The target is very short patch repair endonuclease: MDVFDKEKRSAVMSRIRSKDTKPEMIVRRYLYSRGYRYMKNVKRLPGTPDIVLKKYGIVIFIHGCFWHGHSDSHMPHSNVEFWERKISRNRRRDECNKEALKKMGWKVMTIWECQLKPSVRRQTLLEMEYLINRSYLERFR

The starting minibinder had this sequence: MMTRLEKRRDIARRIEEAKERGDRKEMRRLIREARKLIDEQYGKDPEQLPKFERVIMRYAKLLD

The two are predicted to dock like this:
């Protein structure tokens, strides 16, 4: 029945909103609701990507903006040298993992936590889906 | 002049027709056209374009 299907989809979106769900769960639930099949937290791959779309040859990392150095406006006021070294080390690790994955033939996508704030979340998820599908279709030139 | 929706429906219909007659070369050509159409329409029908993309993906997988 259309009503029950509508309520099922509505219930999924409601659970997302009511939990203040972690960024990776926002992306995973969106992909699931759109019918994508994926693996999660694949430890055998460099960096343990949060989402692996094997059919598309894509891995997705969902990074916290502070720990991975995305934002420059939220640096702690004290012990700046310590935090700069820690963030710089994370950036180098991220680059190493990304290059390793590319050498293995994966396309690597990064989604930042700030891109999943409610105000921009819908646009981010729609763009992600577009890039996933376009990436696959590029094999047809 | 065809609307964005009419263009998507036309390509999908032509791919299905090519599939039914076994014309894999024409299917590939039409999938390339669909890819171009998807790029052209990006951002204009954000709720419906992904559905069209997935239809094209199903046809593309038949050619693997």

All structures and binding outcomes described here were computed, and none was measured in an experiment.

## Mutant 1: Arg35Ala

The starting design served as the first template. Its Arg35, in helix 2, rested against target Leu137. After Arg35Ala, the binder showed a predicted loss in affinity relative to the template. No reliable bound structure emerged, but alanine was probably too short to cover the leucine as arginine's long side chain had. Arg35 stayed.

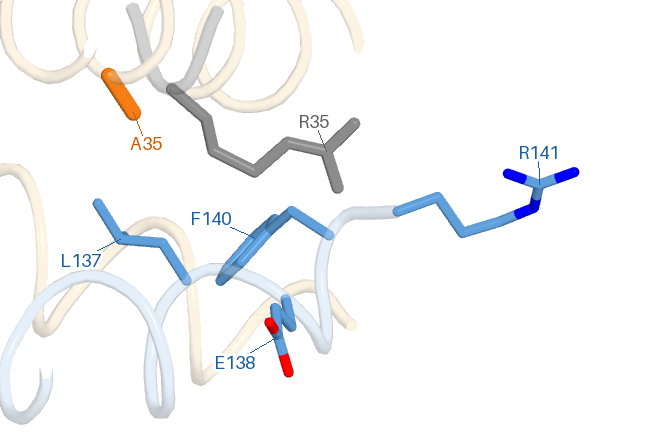
Arg35Ala is overlaid on the template's pose, with the old side chain gray, the new one orange, and target Leu137, Glu138, Phe140 and Arg141 blue. Each close-up shows one of several predicted models, with close polar atoms joined by dashes; only those that persist from model to model count as bonds in the text.

## Mutant 2: Asp64Leu

Asp64, in the binder's tail, hydrogen-bonded to target Tyr136 and formed a salt bridge with target Arg139. For Asp64Leu, predicted binding was lower. The mutant's placement was uncertain, but a leucine side chain can make neither polar interaction, which likely accounted for the loss. The template kept its aspartate.

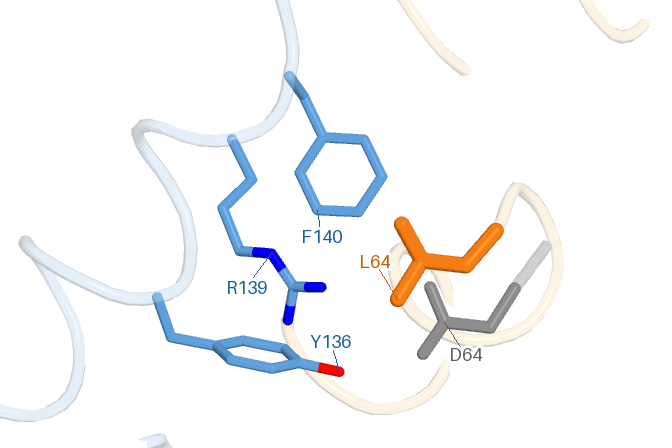
Asp64Leu is shown beside target Tyr136, Arg139 and Phe140.

## Mutant 3: Ala60Met

Ala60, in binder helix 3, touched target Phe140. With Ala60Met in place, the target was predicted to be engaged about as well as by the template. Methionine reached target Tyr136 and Leu137 as well as Phe140, and some contacts appeared elsewhere, but binder Ile38 lost touch with target Tyr130. These changes may have cancelled out, and the substitution was not kept.

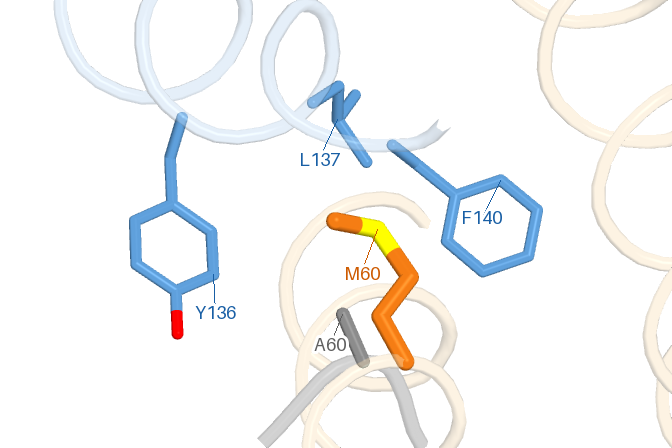
Ala60Met is shown with target Tyr136, Leu137 and Phe140.

## Mutant 4: Leu63Ser

Leu63, at the end of binder helix 3, also lay against target Phe140. After Leu63Ser, the computed affinity was lower. There was no dependable pose to inspect, though a small, polar serine would presumably make a poor partner for an aromatic ring. Leu63 was retained.

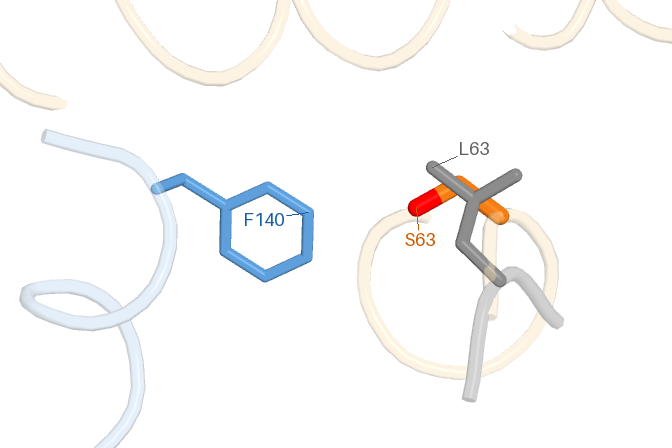
Leu63Ser is shown next to target Phe140.

## Mutant 5: Ala60Leu

Leucine next replaced binder Ala60, whose methyl group met target Phe140. After Ala60Leu, the binder was predicted to lose affinity against the template, and alanine stayed. The complex could not be modelled with confidence. Since methionine had been tolerated, shape was a likelier cause than size: branched leucine has fewer ways to fit a tight space than a flexible, unbranched chain.

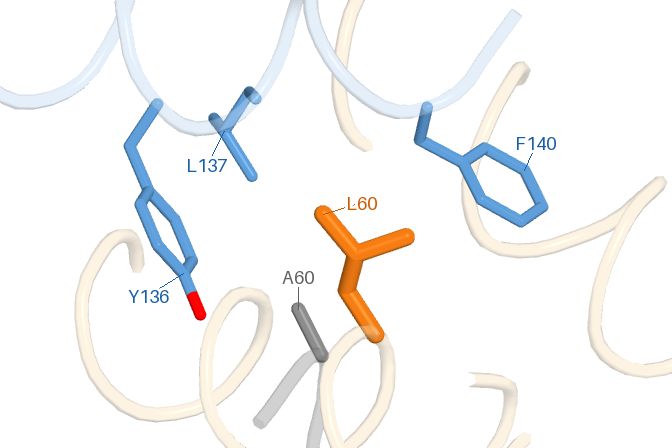
Ala60Leu appears with target Tyr136, Leu137 and Phe140.

## Mutant 6: Arg54Tyr

Arg54, in binder helix 3, hydrogen-bonded to the backbone of target Arg34. For Arg54Tyr, modelled binding was weaker, so the template stood. No trustworthy pose was obtained, but a rigid, neutral tyrosine may have been unable to reproduce arginine's reach and bonding geometry.

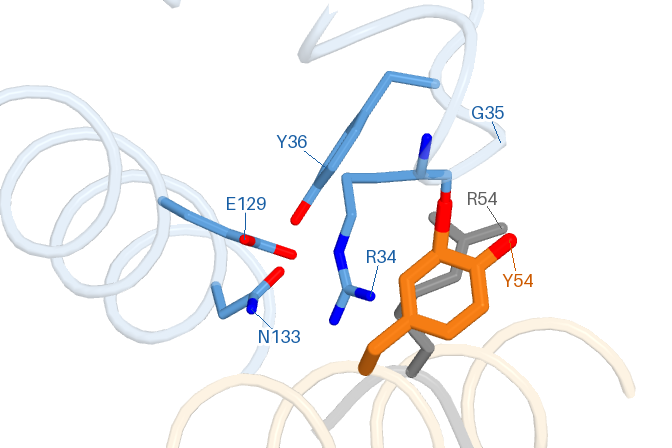
Arg54Tyr is shown among target Arg34, Gly35, Tyr36, Glu129 and Asn133.

## Mutant 7: Glu17Arg

Glu17, in binder helix 1, had no lasting contact with the target. With Glu17Arg in place, predicted engagement roughly matched the template's. Arginine found no steady partner either, suggesting that the site was too remote for a charge reversal to matter. It was not carried forward.

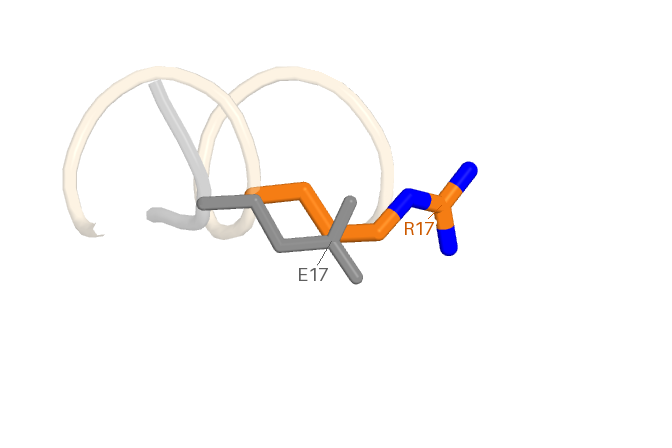
Glu17Arg is shown with no target residue near enough to draw.

## Mutant 8: Pro46Leu

Pro46, early in binder helix 3, only grazed target Arg122 and Leu126. After Pro46Leu, the predicted affinity was higher. The new leucine settled against target Leu126, probably because its longer side chain could bury nonpolar surface that proline's compact ring hardly reached. This mutant became the template.

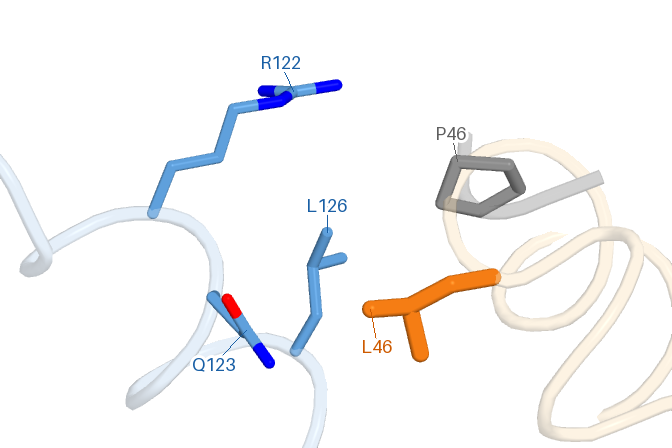
Pro46Leu is shown with target Arg122, Gln123 and Leu126.

## Mutant 9: Pro50Asp

One turn along the same helix, binder Pro50 brushed target Arg34, Leu126 and Glu129. After Pro50Asp, the binder showed a large predicted loss in affinity, and the substitution was dropped. Its bound arrangement was unresolved. Aspartate would plausibly have been repelled by target Glu129 and poorly solvated beside target Leu126.

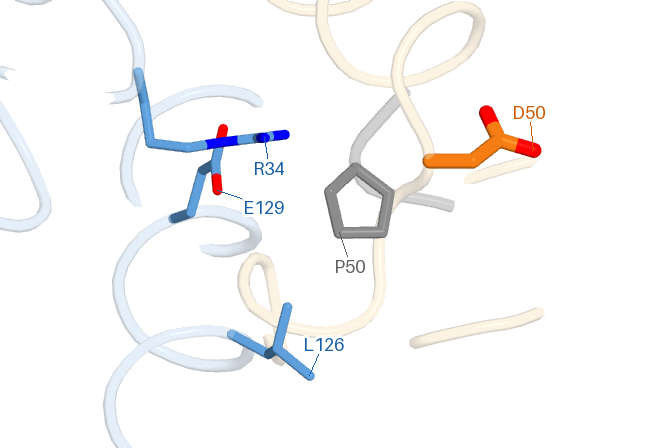
Pro50Asp is overlaid on the template's pose near target Arg34, Leu126 and Glu129.

## Mutant 10: Arg35Ser

In this template, binder Arg35 leaned on target Leu137 and Arg134, despite sharing the latter's positive charge. For Arg35Ser, computed binding was much lower, and arginine remained. No convincing pose resulted. As with alanine, losing the long side chain's packing seems to have outweighed any relief from repulsion.

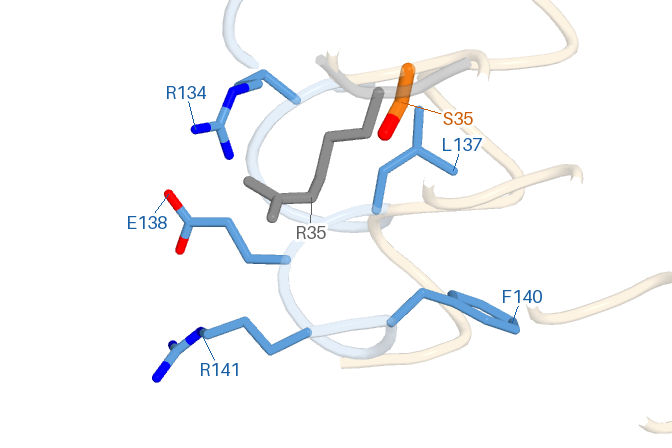
Arg35Ser is overlaid on the template's pose beside target Arg134, Leu137, Glu138, Phe140 and Arg141.

## Mutant 11: Glu53Gln

Glu53, midway along binder helix 3, lay against target Tyr130 and Asn133 and hydrogen-bonded to the asparagine. With Glu53Gln in place, the target was predicted to be engaged far better than by the template.

The binder shifted, and Gln53 hydrogen-bonded to the backbone of target Tyr130 while contacting that residue, Asn133 and Leu137. Binder Leu46 and Leu49 also reached target Tyr130, although binder Ile31 left target Phe140. Unlike a charged glutamate, glutamine can donate a hydrogen bond to a backbone carbonyl and costs less to bury, which may have allowed the new fit. This mutant became the template.

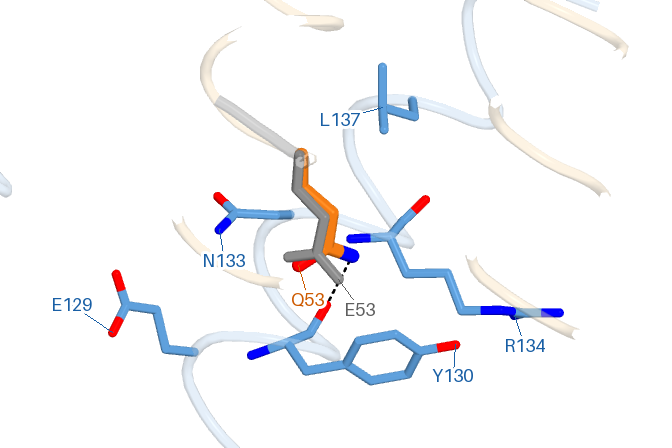
Glu53Gln is shown with the previous binder overlaid on the new pose, near target Glu129, Tyr130, Asn133, Arg134 and Leu137.

## Mutant 12: Gln48Glu

Gln48, also in binder helix 3, made no persistent target contact. After Gln48Glu, the expected affinity was about the same. Glutamate likewise went unpaired, so its charge presumably had little to act on. The template was unchanged.

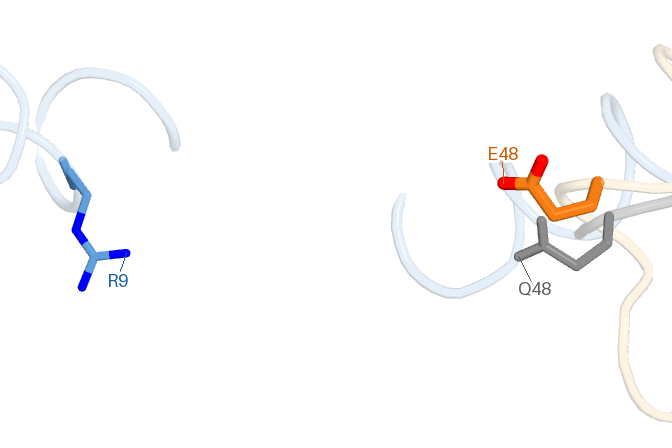
Gln48Glu is shown with target Arg9.

## Mutant 13: Glu47Tyr

The neighbouring binder residue, Glu47, formed a salt bridge with target Arg122 and touched target Leu126. After Glu47Tyr, the binder's predicted affinity was roughly on a par with the template's. Tyrosine lay against both target residues, apparently trading the ion pair for packing of similar worth. Glu47 was kept.

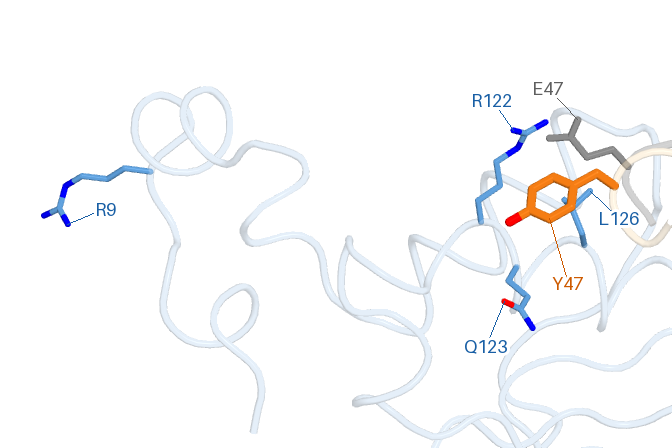
Glu47Tyr appears with target Arg9, Arg122, Gln123 and Leu126.

## Mutant 14: Gln53Phe

Binder Gln53 sat against target Tyr130, Asn133 and Leu137, with its hydrogen bond to the tyrosine's backbone. For Gln53Phe, predicted binding was far lower. The ring kept those neighbours and added target Arg134, but the hydrogen bond vanished, and binder Arg54 lost a salt bridge with target Glu129. Extra bulk apparently could not replace a well-placed amide, and glutamine stayed.

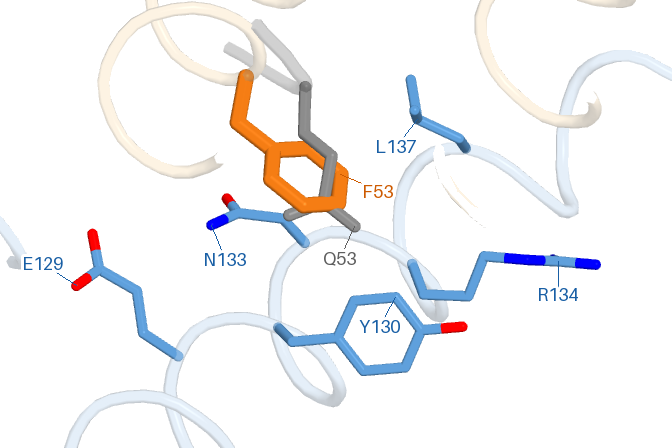
Gln53Phe is shown among target Glu129, Tyr130, Asn133, Arg134 and Leu137.

## Mutant 15: Arg35Ala

Alanine was tried again at binder position 35, where arginine now touched target Leu137 and lay near the like-charged target Arg141. With Arg35Ala in place, modelled engagement was worse than the template's. Ala35 made a backbone hydrogen bond to target Arg141 but no longer reached Leu137, supporting the idea that side-chain length mattered here. Arg35 was retained.

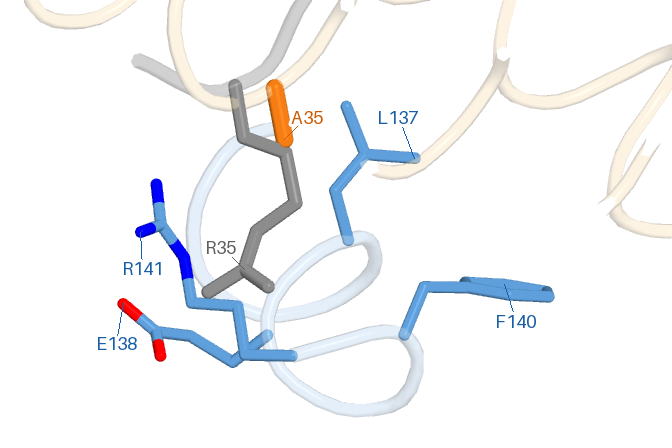
Arg35Ala is shown beside target Leu137, Glu138, Phe140 and Arg141.

## Mutant 16: Lys61Arg

Lys61, late in binder helix 3, sat near another positive residue, target Lys55. After Lys61Arg, the computed affinity was essentially unchanged. Arginine added a contact with target Phe140, but the like charges stayed close and binder Arg54 lost its salt bridge with target Glu129, perhaps offsetting any benefit. The substitution was not adopted.

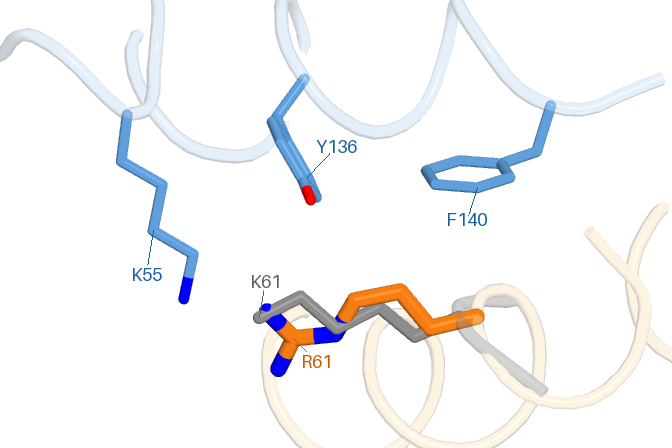
Lys61Arg is shown with target Lys55, Tyr136 and Phe140.

## Mutant 17: Pro50Ile

Binder Pro50 now rested on target Glu129. After Pro50Ile, the binder showed a large predicted gain in affinity over the template. Isoleucine spanned target Leu126, Glu129 and Tyr130. Elsewhere, binder Arg28, Ile31 and Arg32 closed onto target Phe140, while binder Asp39 lost its hydrogen bond to target Tyr130. Removing proline may have eased the helix, but aspartate had fared badly here in an earlier template, so nonpolar packing was the likelier explanation. The substitution was kept.

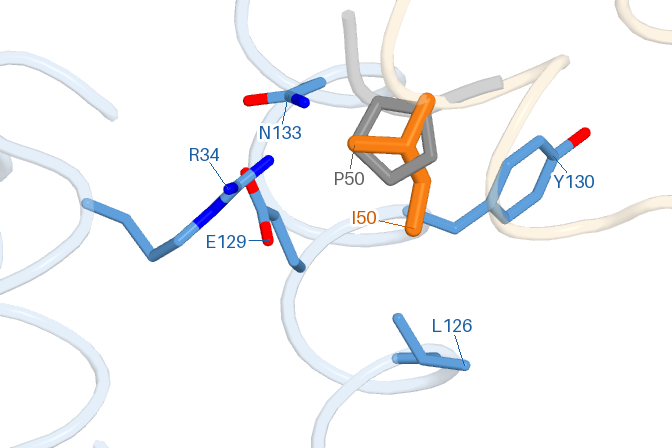
Pro50Ile is shown among target Arg34, Leu126, Glu129, Tyr130 and Asn133.

## The design and its interface

The best design overall carried Pro46Leu, Pro50Ile and Glu53Gln, and was predicted to bind far better than the starting design.

Its sequence was: MMTRLEKRRDIARRIEEAKERGDRKEMRRLIREARKLIDEQYGKDLEQLIKFQRVIMRYAKLLD

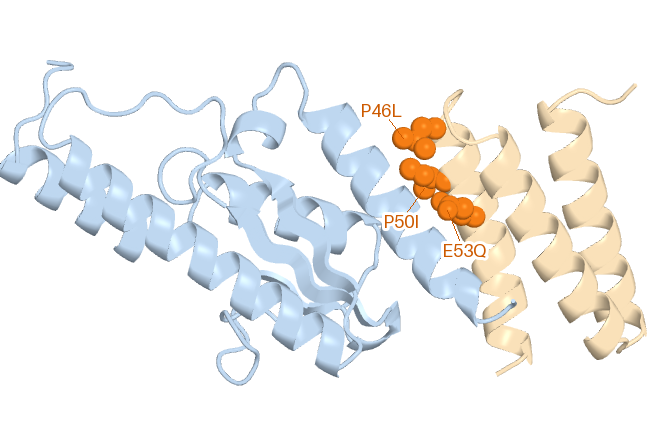
The whole final complex is shown with the target pale blue, the binder pale orange, and side chains that differ from the start as orange spheres.

The predictions favored covering two nonpolar regions of the target. Around target Leu126 and Tyr130, they preferred leucine at binder position 46 and isoleucine at 50. Around target Leu137 and Phe140, they preferred a long arginine at binder position 35, a hydrophobic leucine at 63, and alanine or flexible methionine at 60.

They also favored specific polar partners: a neutral amide at binder position 53 for the target's Tyr130 backbone and Asn133, arginine at 54 for the target's Arg34 backbone and Glu129, and aspartate at 64 for target Arg139. The substitutions tried at binder positions 17, 47, 48 and 61 made little difference. The predictions weighed against short side chains at 35, aspartate at 50, aromatic rings at 53 or 54, leucine at 60 or 64, and serine at 63.